Side-chain swaps in a minibinder against RecO

The target was the DNA recombination and repair protein RecO from Mycoplasmopsis meleagridis.

Target sequence: MAEKIEKVILLEIFPYRENSNDAIIKVMNNRKIFSLLARGINKTKSKNRANLQLGCLVEIEYFKARMSNRLSKLKRATLLTQLNYKKVELIKFINKIILFLLAFENLNTKFIYREYIRILKSINSLSASQFHFTKTYLVTKLFRPFGIEPNFYSCHVCFKKNNIAYFNFTGGGYECTEHNDNNFISSKVLELIYFSYHSYDNYIKKTDIISDEFIYRNYLMFLDANGILITWDKVSYSSIKKGE

Starting binder sequence: MSEEMKKIKEKFLKILSKISKKSGVDFRKQFMQLAPQLQSELLDMVAEGKEEEAVEKLADLFGLEEALRRAR

The predicted pose of the binder on its target:
């Protein structure tokens, strides 16, 4: 087995066998979600157990299995982020976010891994309204992996960046004044739509409850029209295939 | 962890196993996934005789209120 060290987001801990001190941990790196055998972490005073906290960034040292039918084995875990566990609403939020992150099983995780780590930097200081703003930002990270990404860069018809007047939530994206079919969204909301996809920090700073609810509701309607239902308890993927 | 707290943990895990069978949702898994500090808070509640409140808090933390209702 080759020894590896990498930073991962901890998503799940579940028992390996009945009446065992061993567990399977499910983690996300910058490429995929994968699992490891963690021996002895359910024992009293396990050092690794204290360093394995859901939704946190953890540095893991592990032995990578050389054969596909064998589990990689955790050697050491070092906790890199600490959640304020006294903030009950934050813990509830993180537990819902983990269910969202598990939707990336069997998908490339590069962008969601990077963005979640960015969110973790300020996670303990988020207000209740900022939890909702964070959900809106995270929802947009489903679009590309599911192959339904609207144009967040320019008019989806002519690809010009000037005179943007609308965002078509049914799947097209931005529309300029020549292609918006007399539909309009305020320039403030168009800017917030831009930040909801491109910049977490700007979105959190500049959005407001009313604008965020409008954007979020329309993103959810778009996902639902594509067979993807988000209840933050489970992200469901239907049998709808891209372009087919 | 003291010998008393080990017995409290075993008691709580047995309660959670029964709820898990009735609800079809693994409440024992959810408890074991909690950060150690949160596990300790729930076990302190159980030690104070507040077993139902501890179960309700666990369900609230993971959004399992409906599953808990099915087990009642």
């Amino acid at each position: 087995m080759a020894e590896k060290i990498e930073k991962v987001i901890l998503l799940e801990i579940f028992p390996y066998r009945e009446n065992s001190n061993d567990a399977i941990i499910k983690v996300m790196n910058n490429r995929k979600i994968f699992s490891l055998l963690a021996r002895g972490i359910n024992k009293t005073k396990s050092k690794n157990r204290a360093n394995l906290q859901l939704g946190c960034l953890v540095e893991i040292e592990y032995f990578k299995a050389r054969m596909s039918n064998r589990l990689s084995k955790l050697k050491r875990a070092t906790l890199l982020t600490q959640l304020n566990y006294k903030k009950v609403e934050l813990i509830k939020f993180i537990n819902k976010i983990i269910l969202f992150l598990l939707a990336f099983e069997n998908l490339n995780t590069k962008f969601i891994y990077r963005e979640y780590i960015r969110i973790l930097k300020s996670i303990n200081s988020l207000s209740a309204s900022q939890f909702h703003f964070t959900k809106t930002y995270l929802v947009t990270k489903l679009f590309r992996p599911f192959g339904i990404e609207p144009n967040f860069y320019s008019c989806h018809v002519c690809f010009k960046k000037n005179n943007i007047a609308y965002f078509n939530f049914t799947g097209g994206g931005y529309e300029c004044t020549e292609h918006n079919d007399n539909n309009f969204i305020s320039s403030k909301v168009l800017e917030l739509i831009y930040f909801s996809y491109h910049s977490y920090d700007n979105y959190i700073k500049k959005t407001d409850i009313i604008s965020d609810e409008f954007i979020y509701r329309n993103y959810l309607m778009f996902l639902d029209a594509n067979g993807i239902l988000i209840t933050w308890d489970k992200v469901s993927y239907s049998s709808i295939k891209k372009g087919e | 962890m003291s010998e008393e707290m080990k017995k409290i943990k075993e008691k709580f895990l047995k309660i959670l196993s029964k709820i898990s069978k009735k609800s079809g949702v693994d409440f024992r898994k959810q408890f074991m996934q909690l950060a150690p500090q949160l596990q300790s808070e729930l076990l302190d509640m159980v030690a104070e005789g507040k077993e139902e409140e501890a179960v309700e808090k666990l369900a609230d933390l993971f959004g399992l209120e409906e599953a808990l209702r099915r087990a009642r």

All structures were computed, and the effect of each swap was inferred from the modelled interface rather than measured.

Round 1 made the swap M32F in the binder's second helix, where methionine lay against target N42 and hydrogen-bonded through its backbone to target R49. The change was predicted to be advantageous and became the baseline. Phenylalanine kept both contacts and added RecO's I13, F14, P15 and A23, although binder Q33 lost its backbone bond to R49. The broad ring probably covered this largely nonpolar patch better than a slender methionine.

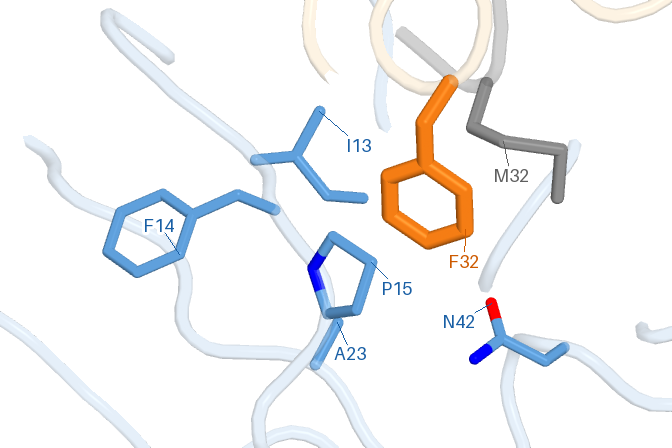
M32F near target I13, F14, P15, A23 and N42, with the old side chain gray, the new one orange and target residues blue. Each close-up shows one of several predicted models, with close polar atoms joined by dashes; the description keeps to bonds found in a majority of the models.

Round 2 combined E3K and Q33N. Binder E3 had no lasting contact with RecO, while Q33 touched target I13 and L54 and hydrogen-bonded to the I13 backbone. The pair was predicted to be advantageous, and both were kept. K3 stayed clear of the target and N33 made the same contacts as glutamine. The shorter amide may have fitted more neatly, but neither swap could be credited alone.

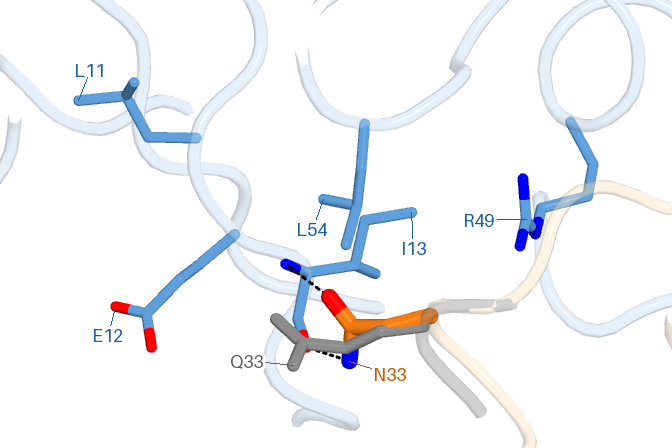
Q33N beside target I13, R49 and L54.

Round 3 tried F32K and F62H. In the baseline, F32 met target I13, P15, I41 and N42 and bonded to R49 through its backbone, while F62, in the fourth helix, rested on target L54 and N95. The prediction was severely damaging, with no reliable binding arrangement. Both swaps put polar groups in place of nonpolar rings, so either could have spoiled the packing.

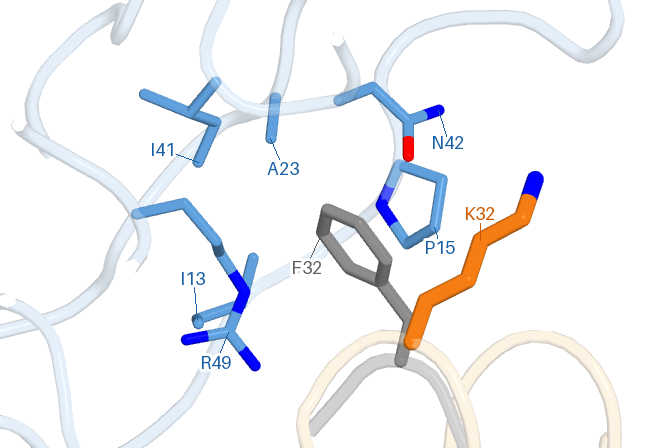
F32K overlaid on the baseline pose, near target I13, P15, I41 and N42.

Round 4 introduced P36E and E41R in the third helix. Binder P36 touched target Q53, and E41 only grazed target Y85. Together they were predicted to be highly damaging, and the binder could not be placed with confidence. Losing proline may have loosened the start of the helix, or arginine may have suited the basic surroundings poorly.

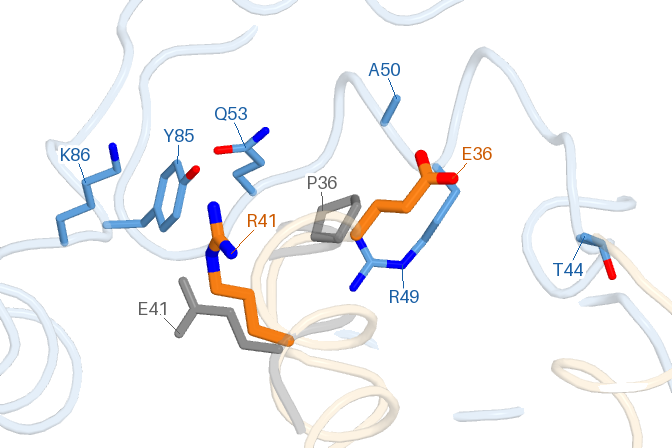
P36E and E41R overlaid on the baseline pose, near target R49, Q53, Y85 and K86.

Round 5 tested Q37I alone, at a third-helix position that leaned on target Y85. It was predicted to be tolerated, making essentially no difference, and was not adopted. Isoleucine also leaned on Y85, and binder A35 gained contact with that ring while L38 lost target I91. The gain and loss may have cancelled, and the amide seemed dispensable.

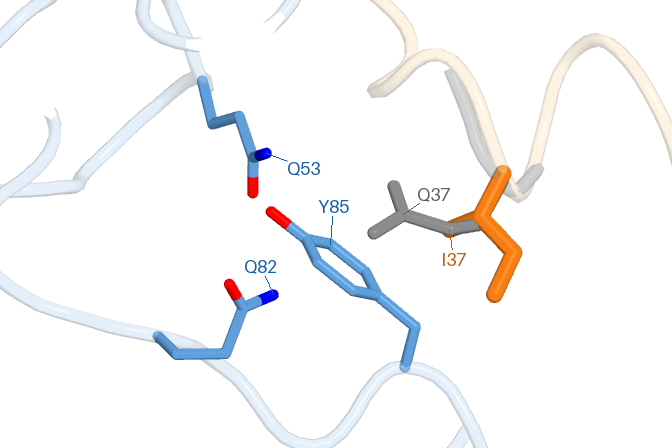
Q37I with target Q53, Q82 and Y85.

Round 6 paired N33Q with D60E. N33 touched target I13 and L54 and bonded to the I13 backbone, while D60, in the fourth helix, formed a salt bridge with target K92. Lengthening both was predicted to be very damaging. Their contacts survived, but E60 came close to target E89. Elsewhere, binder F32 gained target F14, A35 gained Y85, and M1 lost T44. Repulsion between the glutamates was a plausible cause, though the return to glutamine may also have contributed.

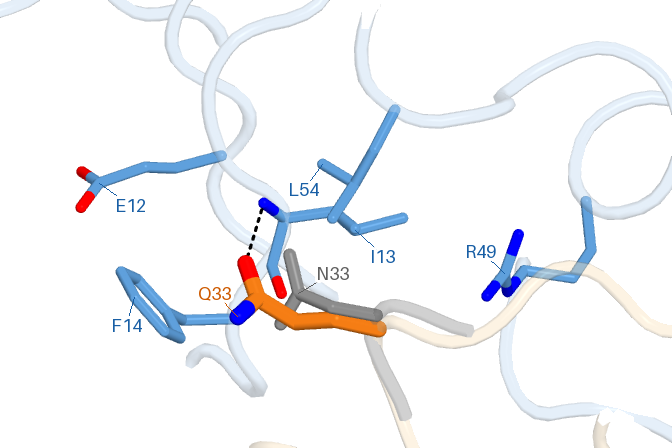
N33Q beside target I13, R49 and L54.

Round 7 made K9R and K29A. Binder K9 merely brushed target N42, whereas K29, in the second helix, formed a salt bridge with target E12 and lay across F14 and P15. A strongly damaging effect was predicted. R9 still only brushed N42, and A29 had no persistent contact. Removing lysine's charge and long hydrocarbon stem was the likelier cause, although it was not tested separately.

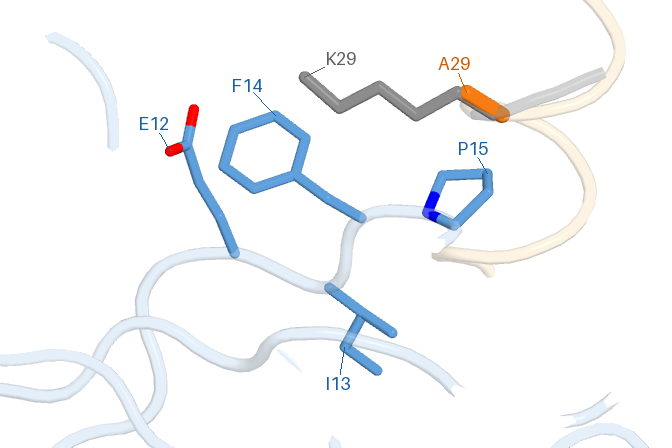
K29A opposite target E12, I13, F14 and P15.

Round 8 revisited Q37I, on target Y85, together with Q30K, at a second-helix position without steady target contact. This combination was predicted to be advantageous and became the baseline. K30 made no steady contact either, and the interface shifted just as in round 5. Since Q37I alone had been neutral, the gain pointed to Q30K, by itself or in concert with I37, but the contacts did not explain it.

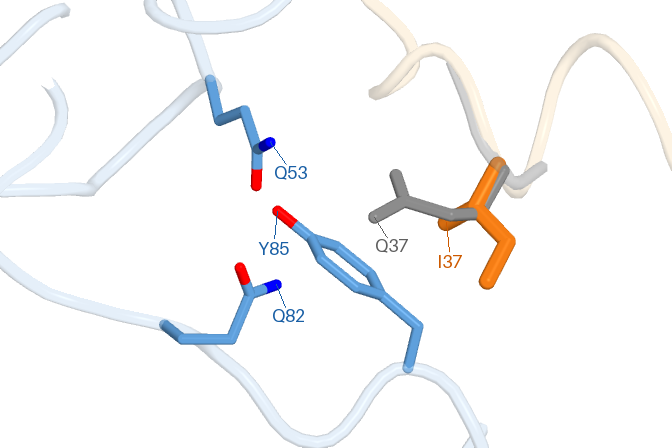
Q37I, from the pair with Q30K, near target Q53, Q82 and Y85.

Round 9 tested L38F, where the third helix pressed a leucine against target Y85. This single swap was predicted to be severely damaging. No dependable pose emerged, suggesting that the space between target Y85 and I91 could not take a larger, rigid ring.

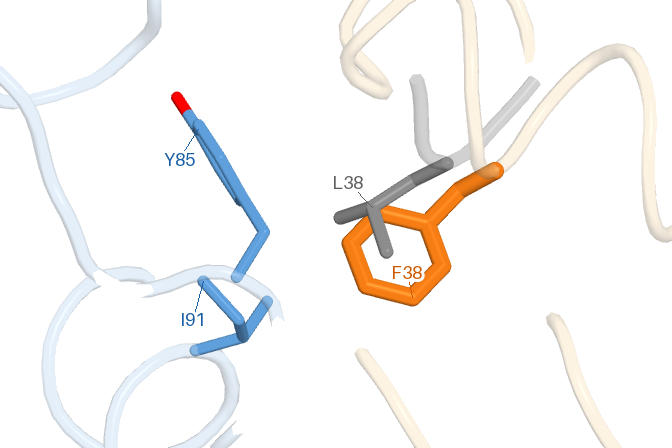
L38F with target Y85 and I91.

Round 10 combined M1N and L38V. The binder's terminal methionine touched target T44, and L38 touched Y85. The result was again predicted to be highly damaging. N1 lost T44, V38 still reached Y85, and binder D60 no longer lay against target K92. Valine may have underfilled a site that phenylalanine overfilled, though the loss at position 1 could also have mattered.

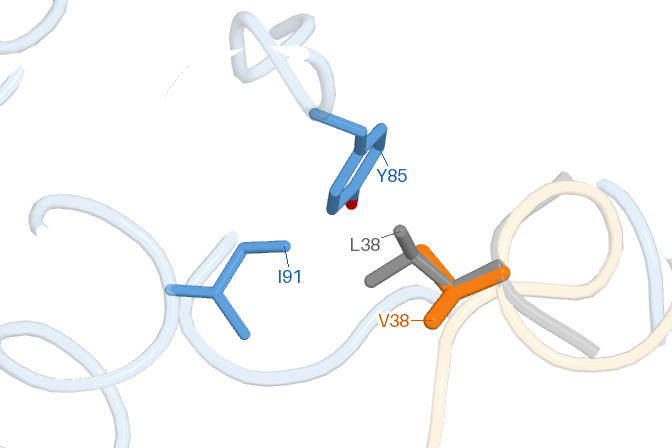
L38V with target Y85 and I91.

Round 11 made I15A in the first helix and A67P in the fifth, where neither original residue had steady contact with RecO. The two were predicted to be advantageous and were carried forward. The new residues also stayed off the target, so contacts offered no explanation. An effect on the binder's own fold was possible.

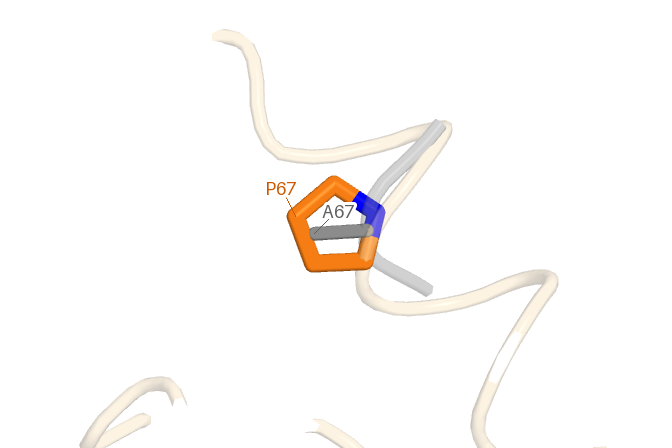
A67P, with no target residue close enough to be drawn.

Round 12 tried N33H, replacing the amide that bonded to the target's I13 backbone and touched I13 and L54. On its own, this was predicted to be very damaging, and the model found no convincing placement. Histidine can form hydrogen bonds, but its ring probably lacked the room or geometry to make this one.

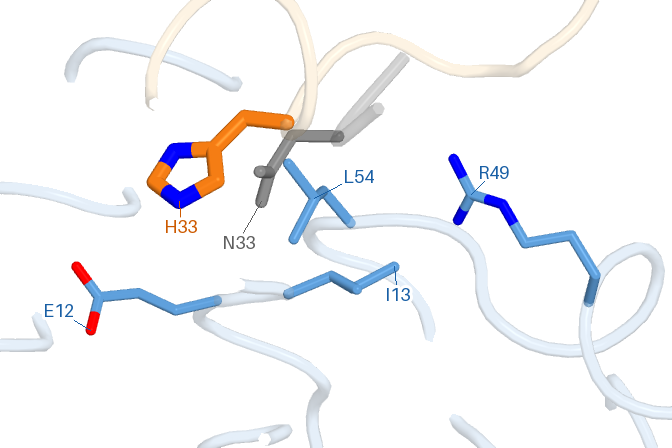
N33H among target E12, I13, R49 and L54.

Round 13 joined F32M to D60E. F32 now rested on target P15 and kept its backbone bond to R49, while D60 paired with target K92. The prediction was damaging, though less so than in round 6. M32 retained both contacts, and binder P36 gained R49. E60 kept the salt bridge but again approached target E89. That recurring repulsion and the reversal of round 1 were both credible causes.

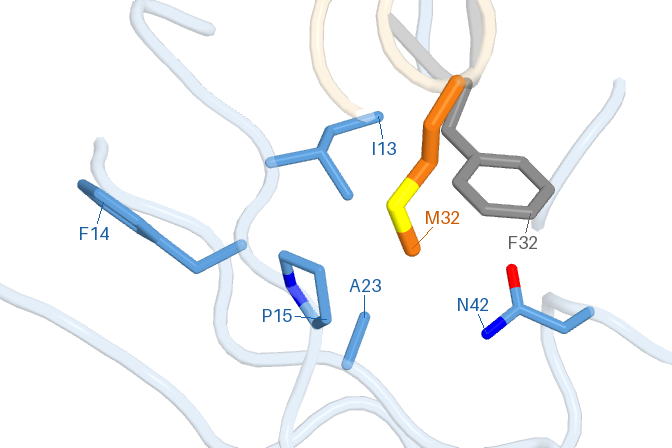
F32M near target I13, F14, P15, A23 and N42.

Round 14 changed two loop residues with A35R and G63V. Binder A35 nestled against target Q53 and Y85, and G63 only skimmed target V235 and S236. The pair was predicted to be severely damaging, leaving the binding mode unresolved. Arginine may have crowded the alanine's site, or valine may have resisted a backbone turn available to glycine.

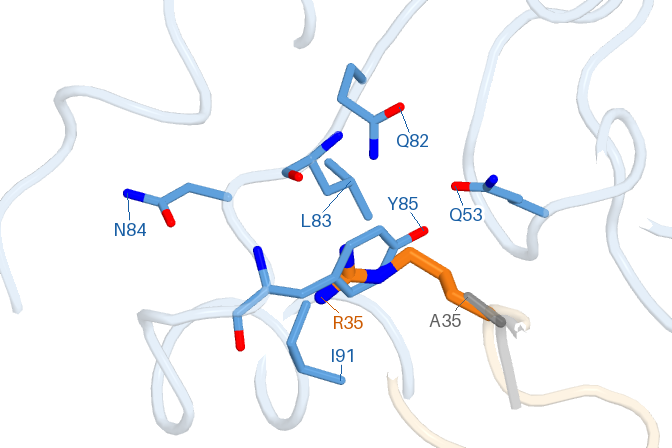
A35R overlaid on the baseline pose, near target Q53, Y85 and I91.

Round 15 tested N33M with R69K. N33 held its bond to the target's I13 backbone and its contacts with I13 and L54, while R69, in the fifth helix, had no steady partner on RecO. A highly damaging outcome was predicted, with no trustworthy pose. Methionine cannot replace the amide's hydrogen bond, making it a likelier culprit than the conservative swap at 69.

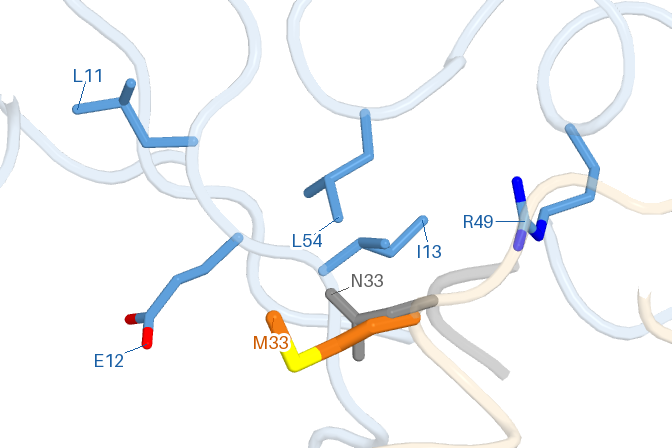
N33M beside target I13, R49 and L54.

Round 16 made L34V and F62M. The loop residue L34 bonded through its backbone to target R49, and F62 sat against target L54 and N95. These swaps were predicted to be strongly damaging. V34 kept its bond, but M62 touched only N95. Binder A35 also lost target Q53, while P36 gained R49. Losing the ring's contact with L54 probably hurt, and the branched valine may have shifted the loop.

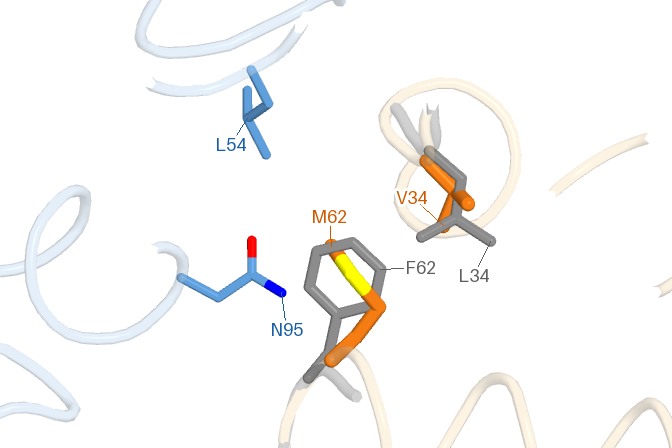
F62M and L34V, shown with target L54 and N95.

Round 17 combined L61N and F62Q. Binder L61 lay on target I91 and bonded through its backbone to N95, while F62 covered target L54 and N95. The prediction was very damaging, and no reliable complex formed in the model. Two amides were probably poor partners for the nonpolar I91 and L54.

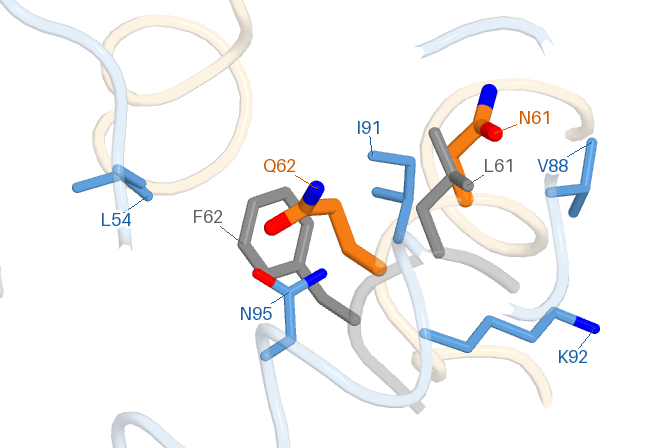
L61N and F62Q near target L54, I91, K92 and N95.

Round 18 paired F32M with F62Q, replacing the ring on target P15 and the ring on target L54 and N95. This too was predicted to be severely damaging, with the binder's placement uncertain. Methionine at 32 had been compatible with a defined pose before, so suspicion fell mainly on F62Q, although F62 was never changed alone.

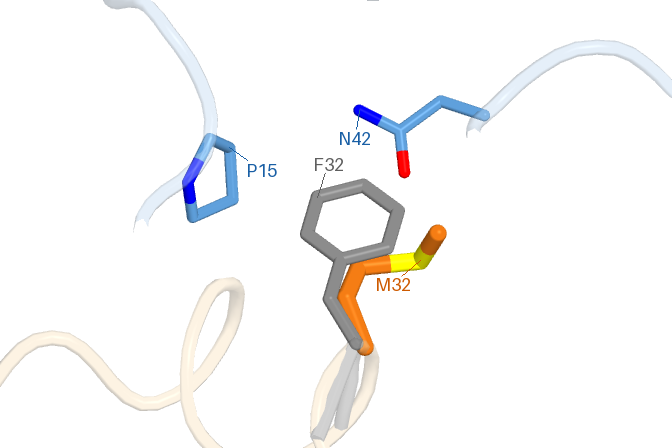
F32M overlaid on the baseline pose, near target P15 and N42.

The best design was the baseline from round 11, carrying E3K, I15A, Q30K, M32F, Q33N, Q37I and A67P. It was predicted to be far better than the start, with a confidently modelled interface.

Final binder sequence: MSKEMKKIKEKFLKALSKISKKSGVDFRKKFFNLAPILQSELLDMVAEGKEEEAVEKLADLFGLEEPLRRAR

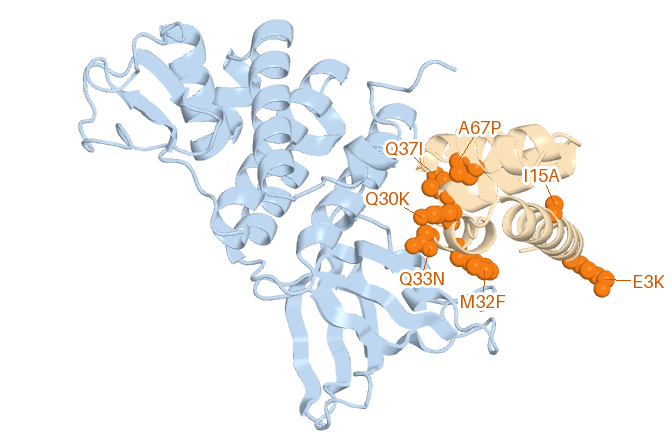
The final complex, with the target pale blue, the binder pale orange and side chains that differ from the start as orange spheres.

The predictions favored a binder that met RecO mainly through positions 29 to 38 and 60 to 62, with a peripheral contact between binder K6 and target T44. Along the target strand from E12 to P15, they favored lysine at 29 to pair with E12, phenylalanine at 32 to cover P15, and a short amide at 33 to bond to the I13 backbone. The binder's backbone at 32 and 34 engaged target R49. Around target Y85, they favored a small residue at 35 and leucine at 38, while 37 accepted glutamine or isoleucine. Near target L54, I91, K92 and N95, they favored aspartate at 60 and nonpolar leucine and phenylalanine at 61 and 62.

The clearest swaps to avoid, each predicted to be damaging alone, were histidine at 33 and phenylalanine at 38. Paired swaps also argued, less directly, against removing K29 or P36, placing methionine at 33, enlarging A35 or G63, shrinking L38, extending D60 toward target E89, or putting polar side chains at 32, 61 or 62.